Variants of an antibody Fv against a Lactobacillales domain protein

The target was a domain protein from Lactobacillales, possibly a single domain of the full protein: MTTDVEKQDVTTVFWTNVEWHLENKGWTWRNAFGYQGSIYKQKQSNISLAKVQEVATKLGIDDYAILFEEIPEIREVSK

The starting Fv, numbered sequentially along its heavy (H:) and light (L:) chains, was: VH: EVQLVQSGAEVKKPGESLKISCKGSGYRFANNNIGWVRQMPGKGLEWMGIINLNDLETRYSPSFQGQVTISADKSITTAYLQWSSLKASDTAMYYCARATPDRALDYWGQGTLVTVSS VL: DIVMTQTPLSSPVTLGQPASISCRSSQSLDHDNDETYLSWLQQRPGQPPRLLIYDISKRASGVPDRFSGSGAGTDFTLKISRVEAEDVGVYYCMQFQGLTATFGGGTKVEIK

Computed backbone of the complex, before any changes:
């Protein structure tokens, strides 16, 4: 993960979001993507628009945009 | 800012049904899971189960499997915990909490007190 | 199923003095699983729990630096370097693995 000072490239952001959602499901990379999972885990694989749609469908994601957003920082409830 | 607001306290009789709610705001609801935690009077925290807010899949603690139903409605960013038939032993405070892979349970609702008595 | 055991059950402390809370897991939390997080929660009287420490030693936003976490394997510690009146409450350790949380029994910190 890059520092807060530097912007991650879109490919890394995408695969980082994919990892986040896999973990939310309790899925491994292998369960989701078979033998390709170990390759995708490196977060360097090129993405096409078709790949984005395929992955979003597998994850049950309707709003593709969430796969390109920075992972939210934990915010302390200050009350 | 992230908030989880739960439905108000409930006083019920044994055998009645109940559905309590946890409404999230201030974050992408679909990016996170919601977990439910029971705290019986004067006791510690007990894990009940979790729901993925993206695909609505649930996983229950073995102690609560078949005892409660966890669900959600994405359109109103709300998770639910429900009983078909309450028992006196269900008297407790129930919390919802946002579950994230890297932080565990980082935001908590205010709690819903459920009292079940004759 | 992982059991989390906390000691002490009660920790009466003079204001300004340190407090130390121990948490032991029934099996090692050091493994190559996708994620296993050790956290500490604070529950002040009449309030919901709140996150204090995650990933063993990282303070949640807004948590004073008098709180620190440490540990590895099966043994973990929360320390409060100088207890203040607002620190009264029950502290829980917690682990999260396979979408299931397990809580310690809690440690009550109170001013004597």
């Amino acid at each position: 993960m890059t520092t807060d000072v530097e912007k991650q490239d879109v490919t890394t952001v995408f695969w980082t979001n994919v990892e986040w959602h896999l973990e939310n499901k309790g899925w491994t990379w292998r369960n989701a993507f078979g033998y390709q999972g170990s390759i995708y885990k490196q977060k360097q694989s090129n993405i096409s628009l078709a790949k984005v749609q395929e992955v979003a469908t597998k994850l049950g994601i309707d709003d593709y945009a969430i796969l390109f957003e920075e992972i939210p920082e934990i915010r302390e409830v200050s009350k | 800012e992230v908030q989880l607001v739960q439905s108000g306290a409930e006083v019920k009789k044994p055998g009645e049904s109940l559905k309590i709610s946890c409404k999230g705001s201030g974050y992408r609801f679909a990016n996170n899971n919601i977990g439910w935690v029971r705290q019986m009077p004067g006791k510690g925290l007990e894990w009940m189960g979790i729901i993925n807010l993206n695909d609505l899949e649930t996983r229950y603690s073995p102690s609560f499997q078949g005892q409660v139903t966890i669900s959600a409605d994405k359109s109103i960013t709300t998770a639910y915990l429900q009983w078909s038939s309450l028992k006196a032993s269900d008297t407790a405070m129930y919390y919802c909490a946002r579950a994230t892979p890297d932080r565990a349970l980082d935001y908590w609702g205010q709690g819903t007190l459920v009292t079940v008595s004759s | 199923d992982i059991v989390m055991t906390q000691t002490p059950l009660s920790s009466p402390v003079t204001l300004g003095q340190p407090a130390s809370i121990s948490c032991r897991s029934s099996q090692s939390l050091d493994h190559d699983n996708d994620e296993t997080y050790l956290s500490w929660l604070q529950q002040r009287p009449g309030q919901p729990p709140r996150l204090l420490i995650y990933d063993i030693s990282k303070r949640a936003s807004g948590v004073p630096d008098r709180f620190s976490g440490s540990g590895a394997g099966t043994d973990f510690t929360l320390k409060i370097s100088r207890v203040e009146a607002e620190d009264v409450g029950v502290y829980y350790c917690m682990q999260f693995q396979g979408l299931t949380a397990t809580f310690g029994g809690g440690t009550k910190v109170e001013i004597k």

All structures and binding effects described here were predicted by computation, and none was measured.

The first edit was L:Leu99→Ser in CDR-L3, where the leucine rested against target Lys25 and Gly26. In this variant, the binder's predicted hold on the target was far weaker. No reliable bound arrangement emerged, perhaps because a small polar side chain could not cover that patch as leucine had. The starting design remained the parent sequence.

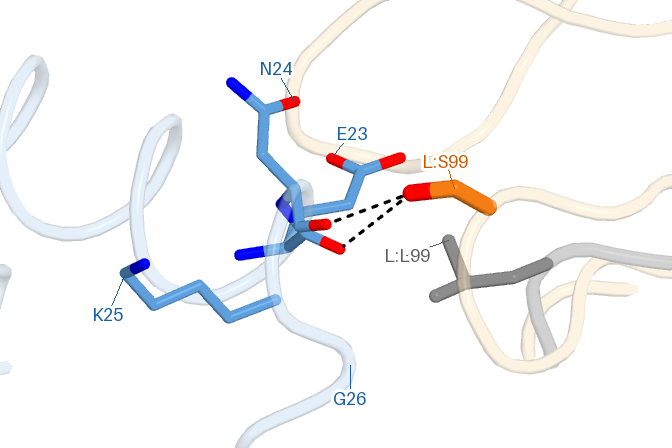
L:Leu99→Ser near target Lys25 and Gly26, with the old side chain gray, the new one orange and target residues blue. Each close-up shows one of several predicted models, with close polar atoms joined by dashes; the text counts only contacts that most of the models share.

L:Ser61→Asn changed a CDR-L2 residue that grazed target Glu76. The variant's predicted affinity, set against the parent sequence, came out about even, and the edit was not kept. Asparagine lay against target Arg75, but the binder shifted and H:Pro101 lost its packing against target Asn24. The gain and loss may have cancelled.

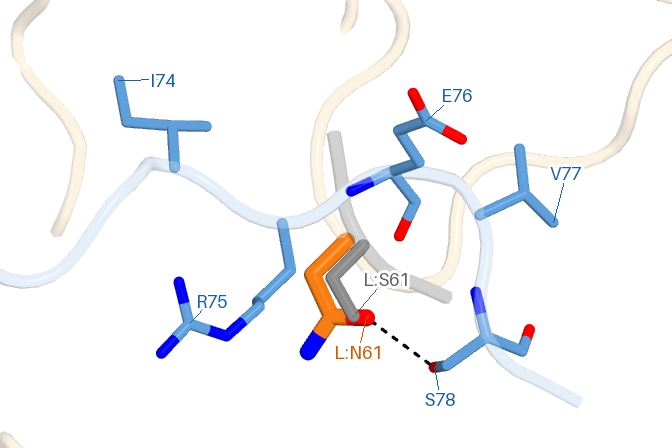
L:Ser61→Asn beside target residues Ile74 to Ser78.

H:Asn33→Ser shortened a CDR-H1 side chain that leaned on target Asn24 and hydrogen-bonded to its backbone. The variant was predicted to bind far worse than the parent sequence and was dropped. The complex could not be modelled with confidence. Serine can form hydrogen bonds too, but it probably lacked the reach for this one.

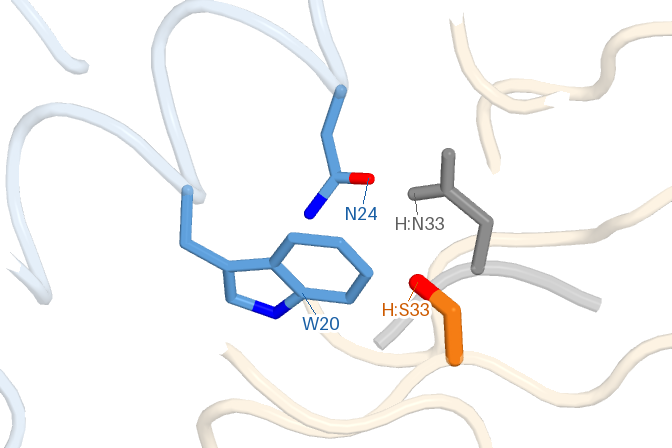
H:Asn33→Ser with target Trp20 and Asn24.

H:Asn54→Ile, in CDR-H2, replaced a residue that hydrogen-bonded to the backbone of target Leu59 and touched target Ile61. As far as predicted binding went, the edit was beneficial, and the variant became the parent sequence. Isoleucine nestled against target His21, Gly60 and Ile61, while the binder shifted and H:Asn31 lost its hydrogen bond to target His21. Burying a nonpolar side chain on this partly hydrophobic patch apparently outweighed the lost hydrogen bonds.

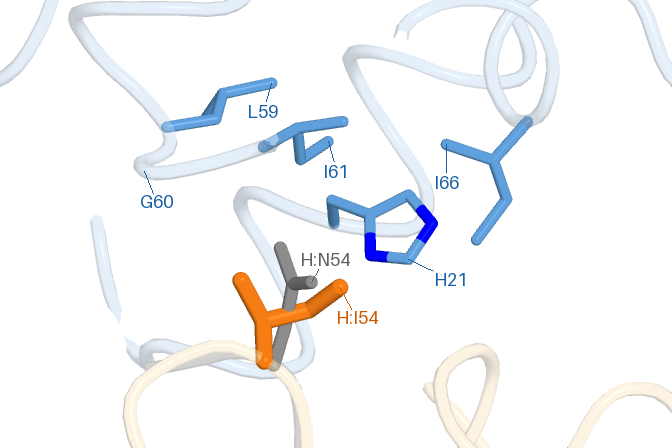
H:Asn54→Ile among target His21, Leu59, Gly60 and Ile61.

H:Arg98→Met removed a charge from CDR-H3 at a position that only brushed target Ile74. Once it was introduced, the modelled interaction weakened sharply, so arginine stayed. The variant had no dependable placement on the target. So slight a contact did not explain the loss; the arginine may instead have supported the shape of its loop.

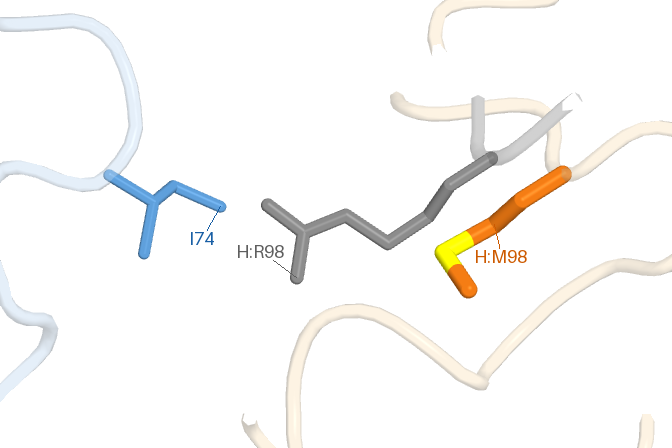
H:Arg98→Met near target Ile74.

H:Asn31→Ile altered a CDR-H1 residue that touched target Ile66 and used its own backbone to hydrogen-bond with target Trp20 and Asn24. In this variant, the binder's computed hold was essentially unchanged, and the parent sequence was retained. The backbone bonds survived, which probably explained the tolerance. Isoleucine met target His21 in a shifted complex, and H:Arg28 came away from target Ile66.

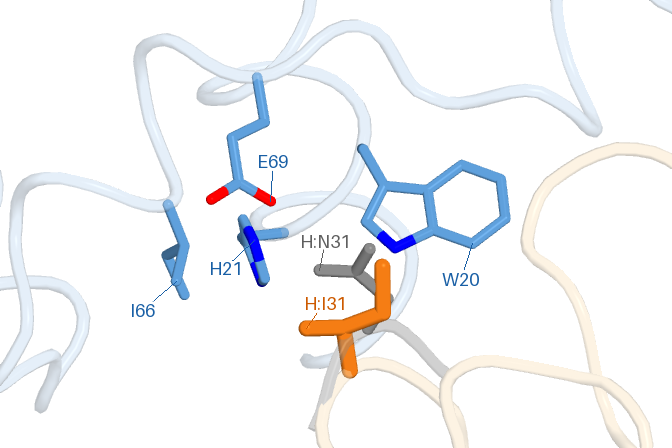
H:Asn31→Ile with target Trp20, His21 and Ile66.

H:Asp106→Trp put a large aromatic ring into CDR-H3, where aspartate had made marginal contact with target Ile74. Predicted affinity came out behind that of the parent sequence, and the edit was discarded. Tryptophan found no lasting partner on the target. The binder moved, gaining a hydrogen bond from H:Asn33 to target Asn24 and a salt bridge from H:Arg103 to target Glu23, while H:Ile54 left target Gly60. The added bulk or missing charge may have disturbed the loop by more than the new contacts repaid.

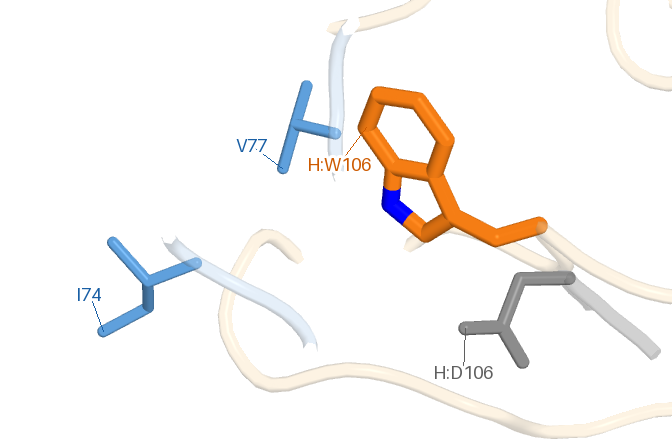
H:Asp106→Trp near target Ile74 and Val77.

H:Ile54→Arg exchanged the isoleucine that sat against target His21, Gly60 and Ile61. By prediction, this variant bound much worse than the parent sequence, which kept its isoleucine. No convincing complex formed. A long, charged side chain was probably a poor match for a patch that had favored isoleucine over polar asparagine.

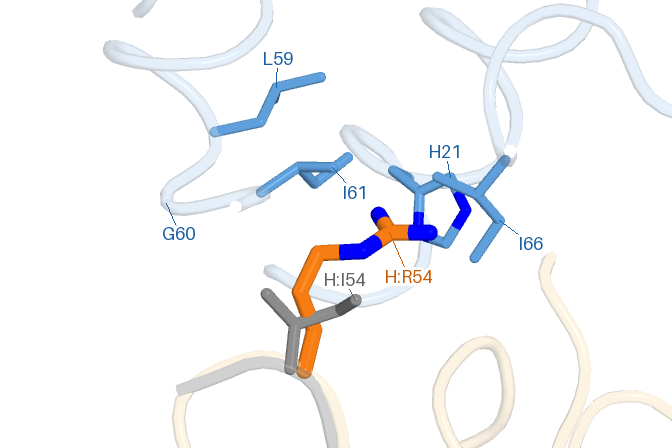
H:Ile54→Arg, overlaid on the parent's pose, with target His21, Gly60 and Ile61.

L:Leu99→Gly removed the side chain that had covered target Lys25 and Gly26. For predicted binding, the edit was highly detrimental and was not carried forward. The binder's position became uncertain, as it had with serine. Both results suggested a need for leucine's nonpolar bulk, either against the target or within CDR-L3.

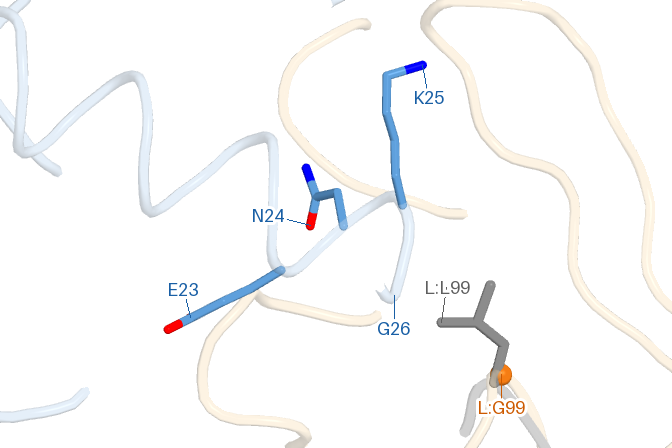
L:Leu99→Gly, overlaid on the parent's pose, beside target Lys25 and Gly26.

H:Asn33→Leu placed a nonpolar side chain of similar size where asparagine touched target Asn24 and bonded to its backbone. Once leucine was introduced, the computed interaction weakened greatly, and the parent sequence stood. No trustworthy binding mode was found. Taken with the serine variant, this implied that the position needed both the length and the polar amide of asparagine.

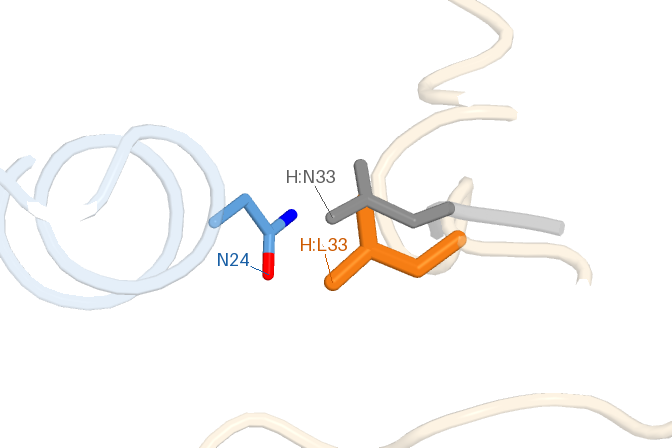
H:Asn33→Leu next to target Asn24.

H:Ile34→Leu changed a CDR-H1 residue with no persistent target contact. In this variant, the binder's predicted hold was stronger, and the edit joined H:Ile54 in the parent sequence. Leucine did not engage the target either, so contacts did not explain the gain. This position usually points into the antibody core, where different branching might have settled the loop carrying H:Asn33.

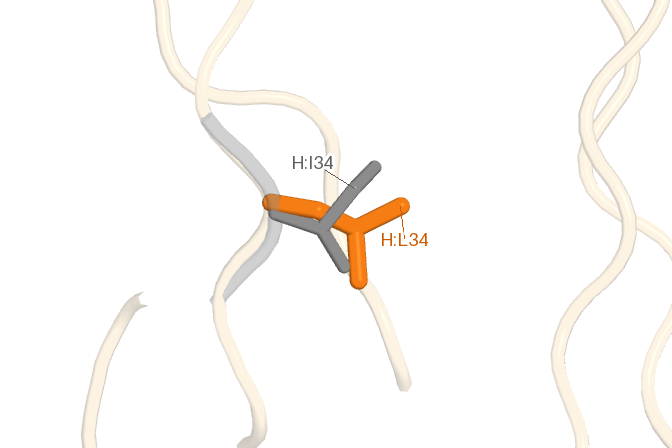
H:Ile34→Leu, with no target residue close enough to be drawn.

H:Asp55→Asn neutralized the CDR-H2 residue that formed a salt bridge with target Lys25. Set against the parent sequence, the variant's modelled affinity came out far behind, and aspartate was retained. The bound geometry was left unresolved. Because the two side chains are nearly the same shape, the negative charge was probably what mattered.

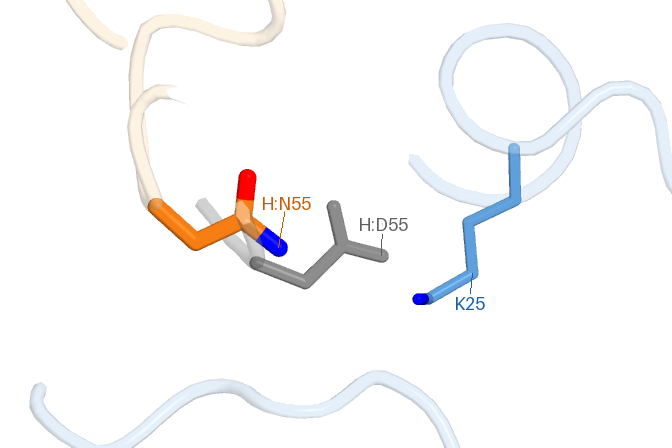
H:Asp55→Asn with target Lys25.

H:Arg103→Asn shortened a CDR-H3 residue that hydrogen-bonded to the backbone of target Glu23. The variant was expected to bind worse than the parent sequence and was set aside. Asparagine made no stable contact with the target, presumably because it could not span the gap that arginine had crossed.

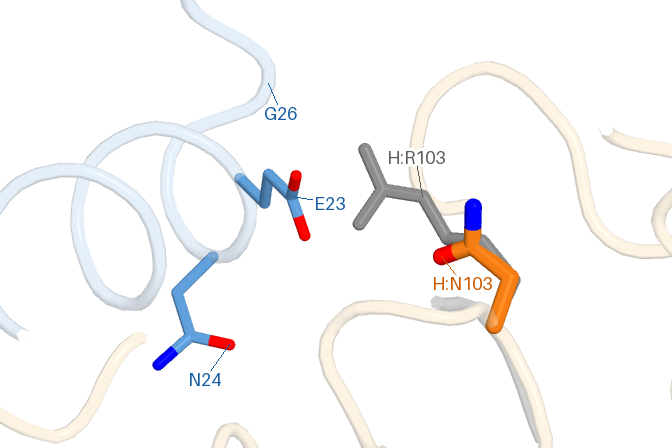
H:Arg103→Asn near target Glu23, Asn24 and Gly26.

H:Asn32→Tyr enlarged a CDR-H1 residue that only skimmed target Trp20 and Asn24. As far as predicted binding went, the edit was strongly beneficial, and it entered the parent sequence. Tyrosine lay against target Trp20. Nearby, H:Asn31 regained its hydrogen bond to target His21 and traded target Ile66 for Ile71, H:Ile54 reached target Ile66, and H:Arg28 lost its packing against target Glu69. The ring likely filled space beside the tryptophan that asparagine had left open, though the surrounding adjustments may also have helped.

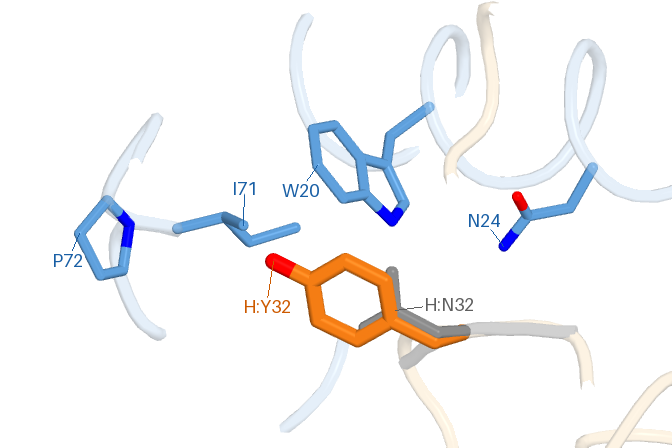
H:Asn32→Tyr with target Trp20, Asn24, Ile71 and Pro72.

L:Ser61→Thr added a methyl group to a residue that by then hydrogen-bonded to the backbone of target Arg75 and rested on target Arg75 and Glu76. Once it was introduced, the predicted interaction persisted almost unaltered, and serine was kept. Threonine held none of those contacts steadily. Together with the asparagine variant, this suggested that they contributed little.

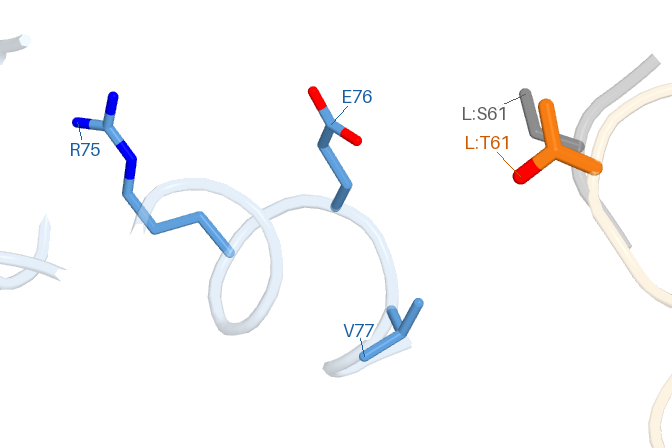
L:Ser61→Thr beside target Arg75, Glu76 and Val77.

H:Ala30→Leu extended a CDR-H1 side chain that lightly touched target His21 and Ile66. In this variant, the binder's modelled hold was about the same as in the parent sequence, and the edit was not adopted. Leucine settled against target Ile66 while H:Arg28 lost its contact there, so one contact may simply have replaced the other.

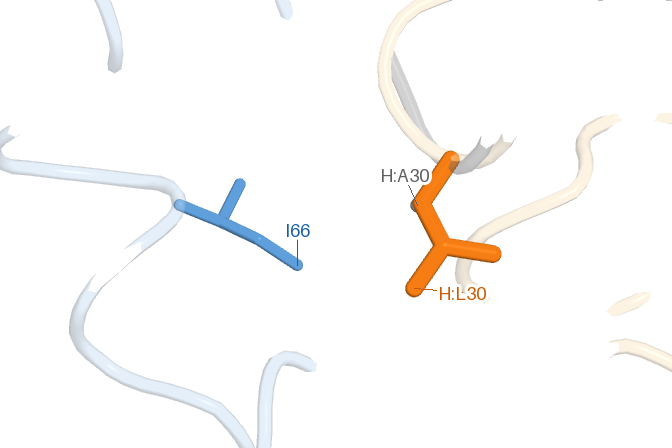
H:Ala30→Leu near target Ile66.

The best design carried H:Asn32→Tyr, H:Ile34→Leu and H:Asn54→Ile, and was predicted to bind far better than the start: VH: EVQLVQSGAEVKKPGESLKISCKGSGYRFANYNLGWVRQMPGKGLEWMGIINLIDLETRYSPSFQGQVTISADKSITTAYLQWSSLKASDTAMYYCARATPDRALDYWGQGTLVTVSS VL: DIVMTQTPLSSPVTLGQPASISCRSSQSLDHDNDETYLSWLQQRPGQPPRLLIYDISKRASGVPDRFSGSGAGTDFTLKISRVEAEDVGVYYCMQFQGLTATFGGGTKVEIK

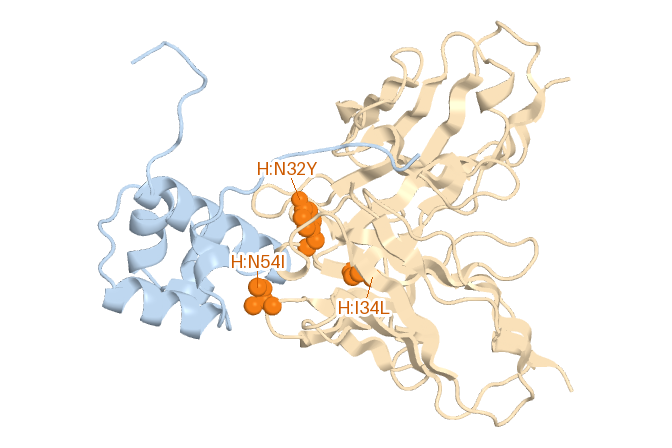
The whole final complex, with the target pale blue, the binder pale orange and side chains that differ from the start as orange spheres.

Overall, the predictions favored a binder that met the target helix from Trp20 to Lys25, and the nearby patch around Ile61 and Ile66, mainly with its heavy chain. They preferred an aromatic ring at H:32 against target Trp20 and a compact hydrophobic side chain at H:54 against target His21, Gly60, Ile61 and Ile66. The polar preferences were asparagine at H:33 for the backbone of target Asn24, a negative charge at H:55 for target Lys25, and arginine's reach at H:103 for the backbone of target Glu23. H:Arg28 formed salt bridges with target Asp63 and Glu69, and H:Tyr107 bonded to the backbone of target Glu76, but neither was varied, nor was H:Pro101 on target Trp20.

The predictions also favored H:Leu34, H:Arg98, H:Asp106 and L:Leu99, although none was a main contact in the final complex, so a residue with little contact was not necessarily free to change. H:30, H:31 and L:61 tolerated the edits tried without predicted gain. The changes to avoid were shrinking L:99 or H:103, replacing the amide at H:33, putting arginine at H:54 or tryptophan at H:106, and removing the charge at H:55 or H:98.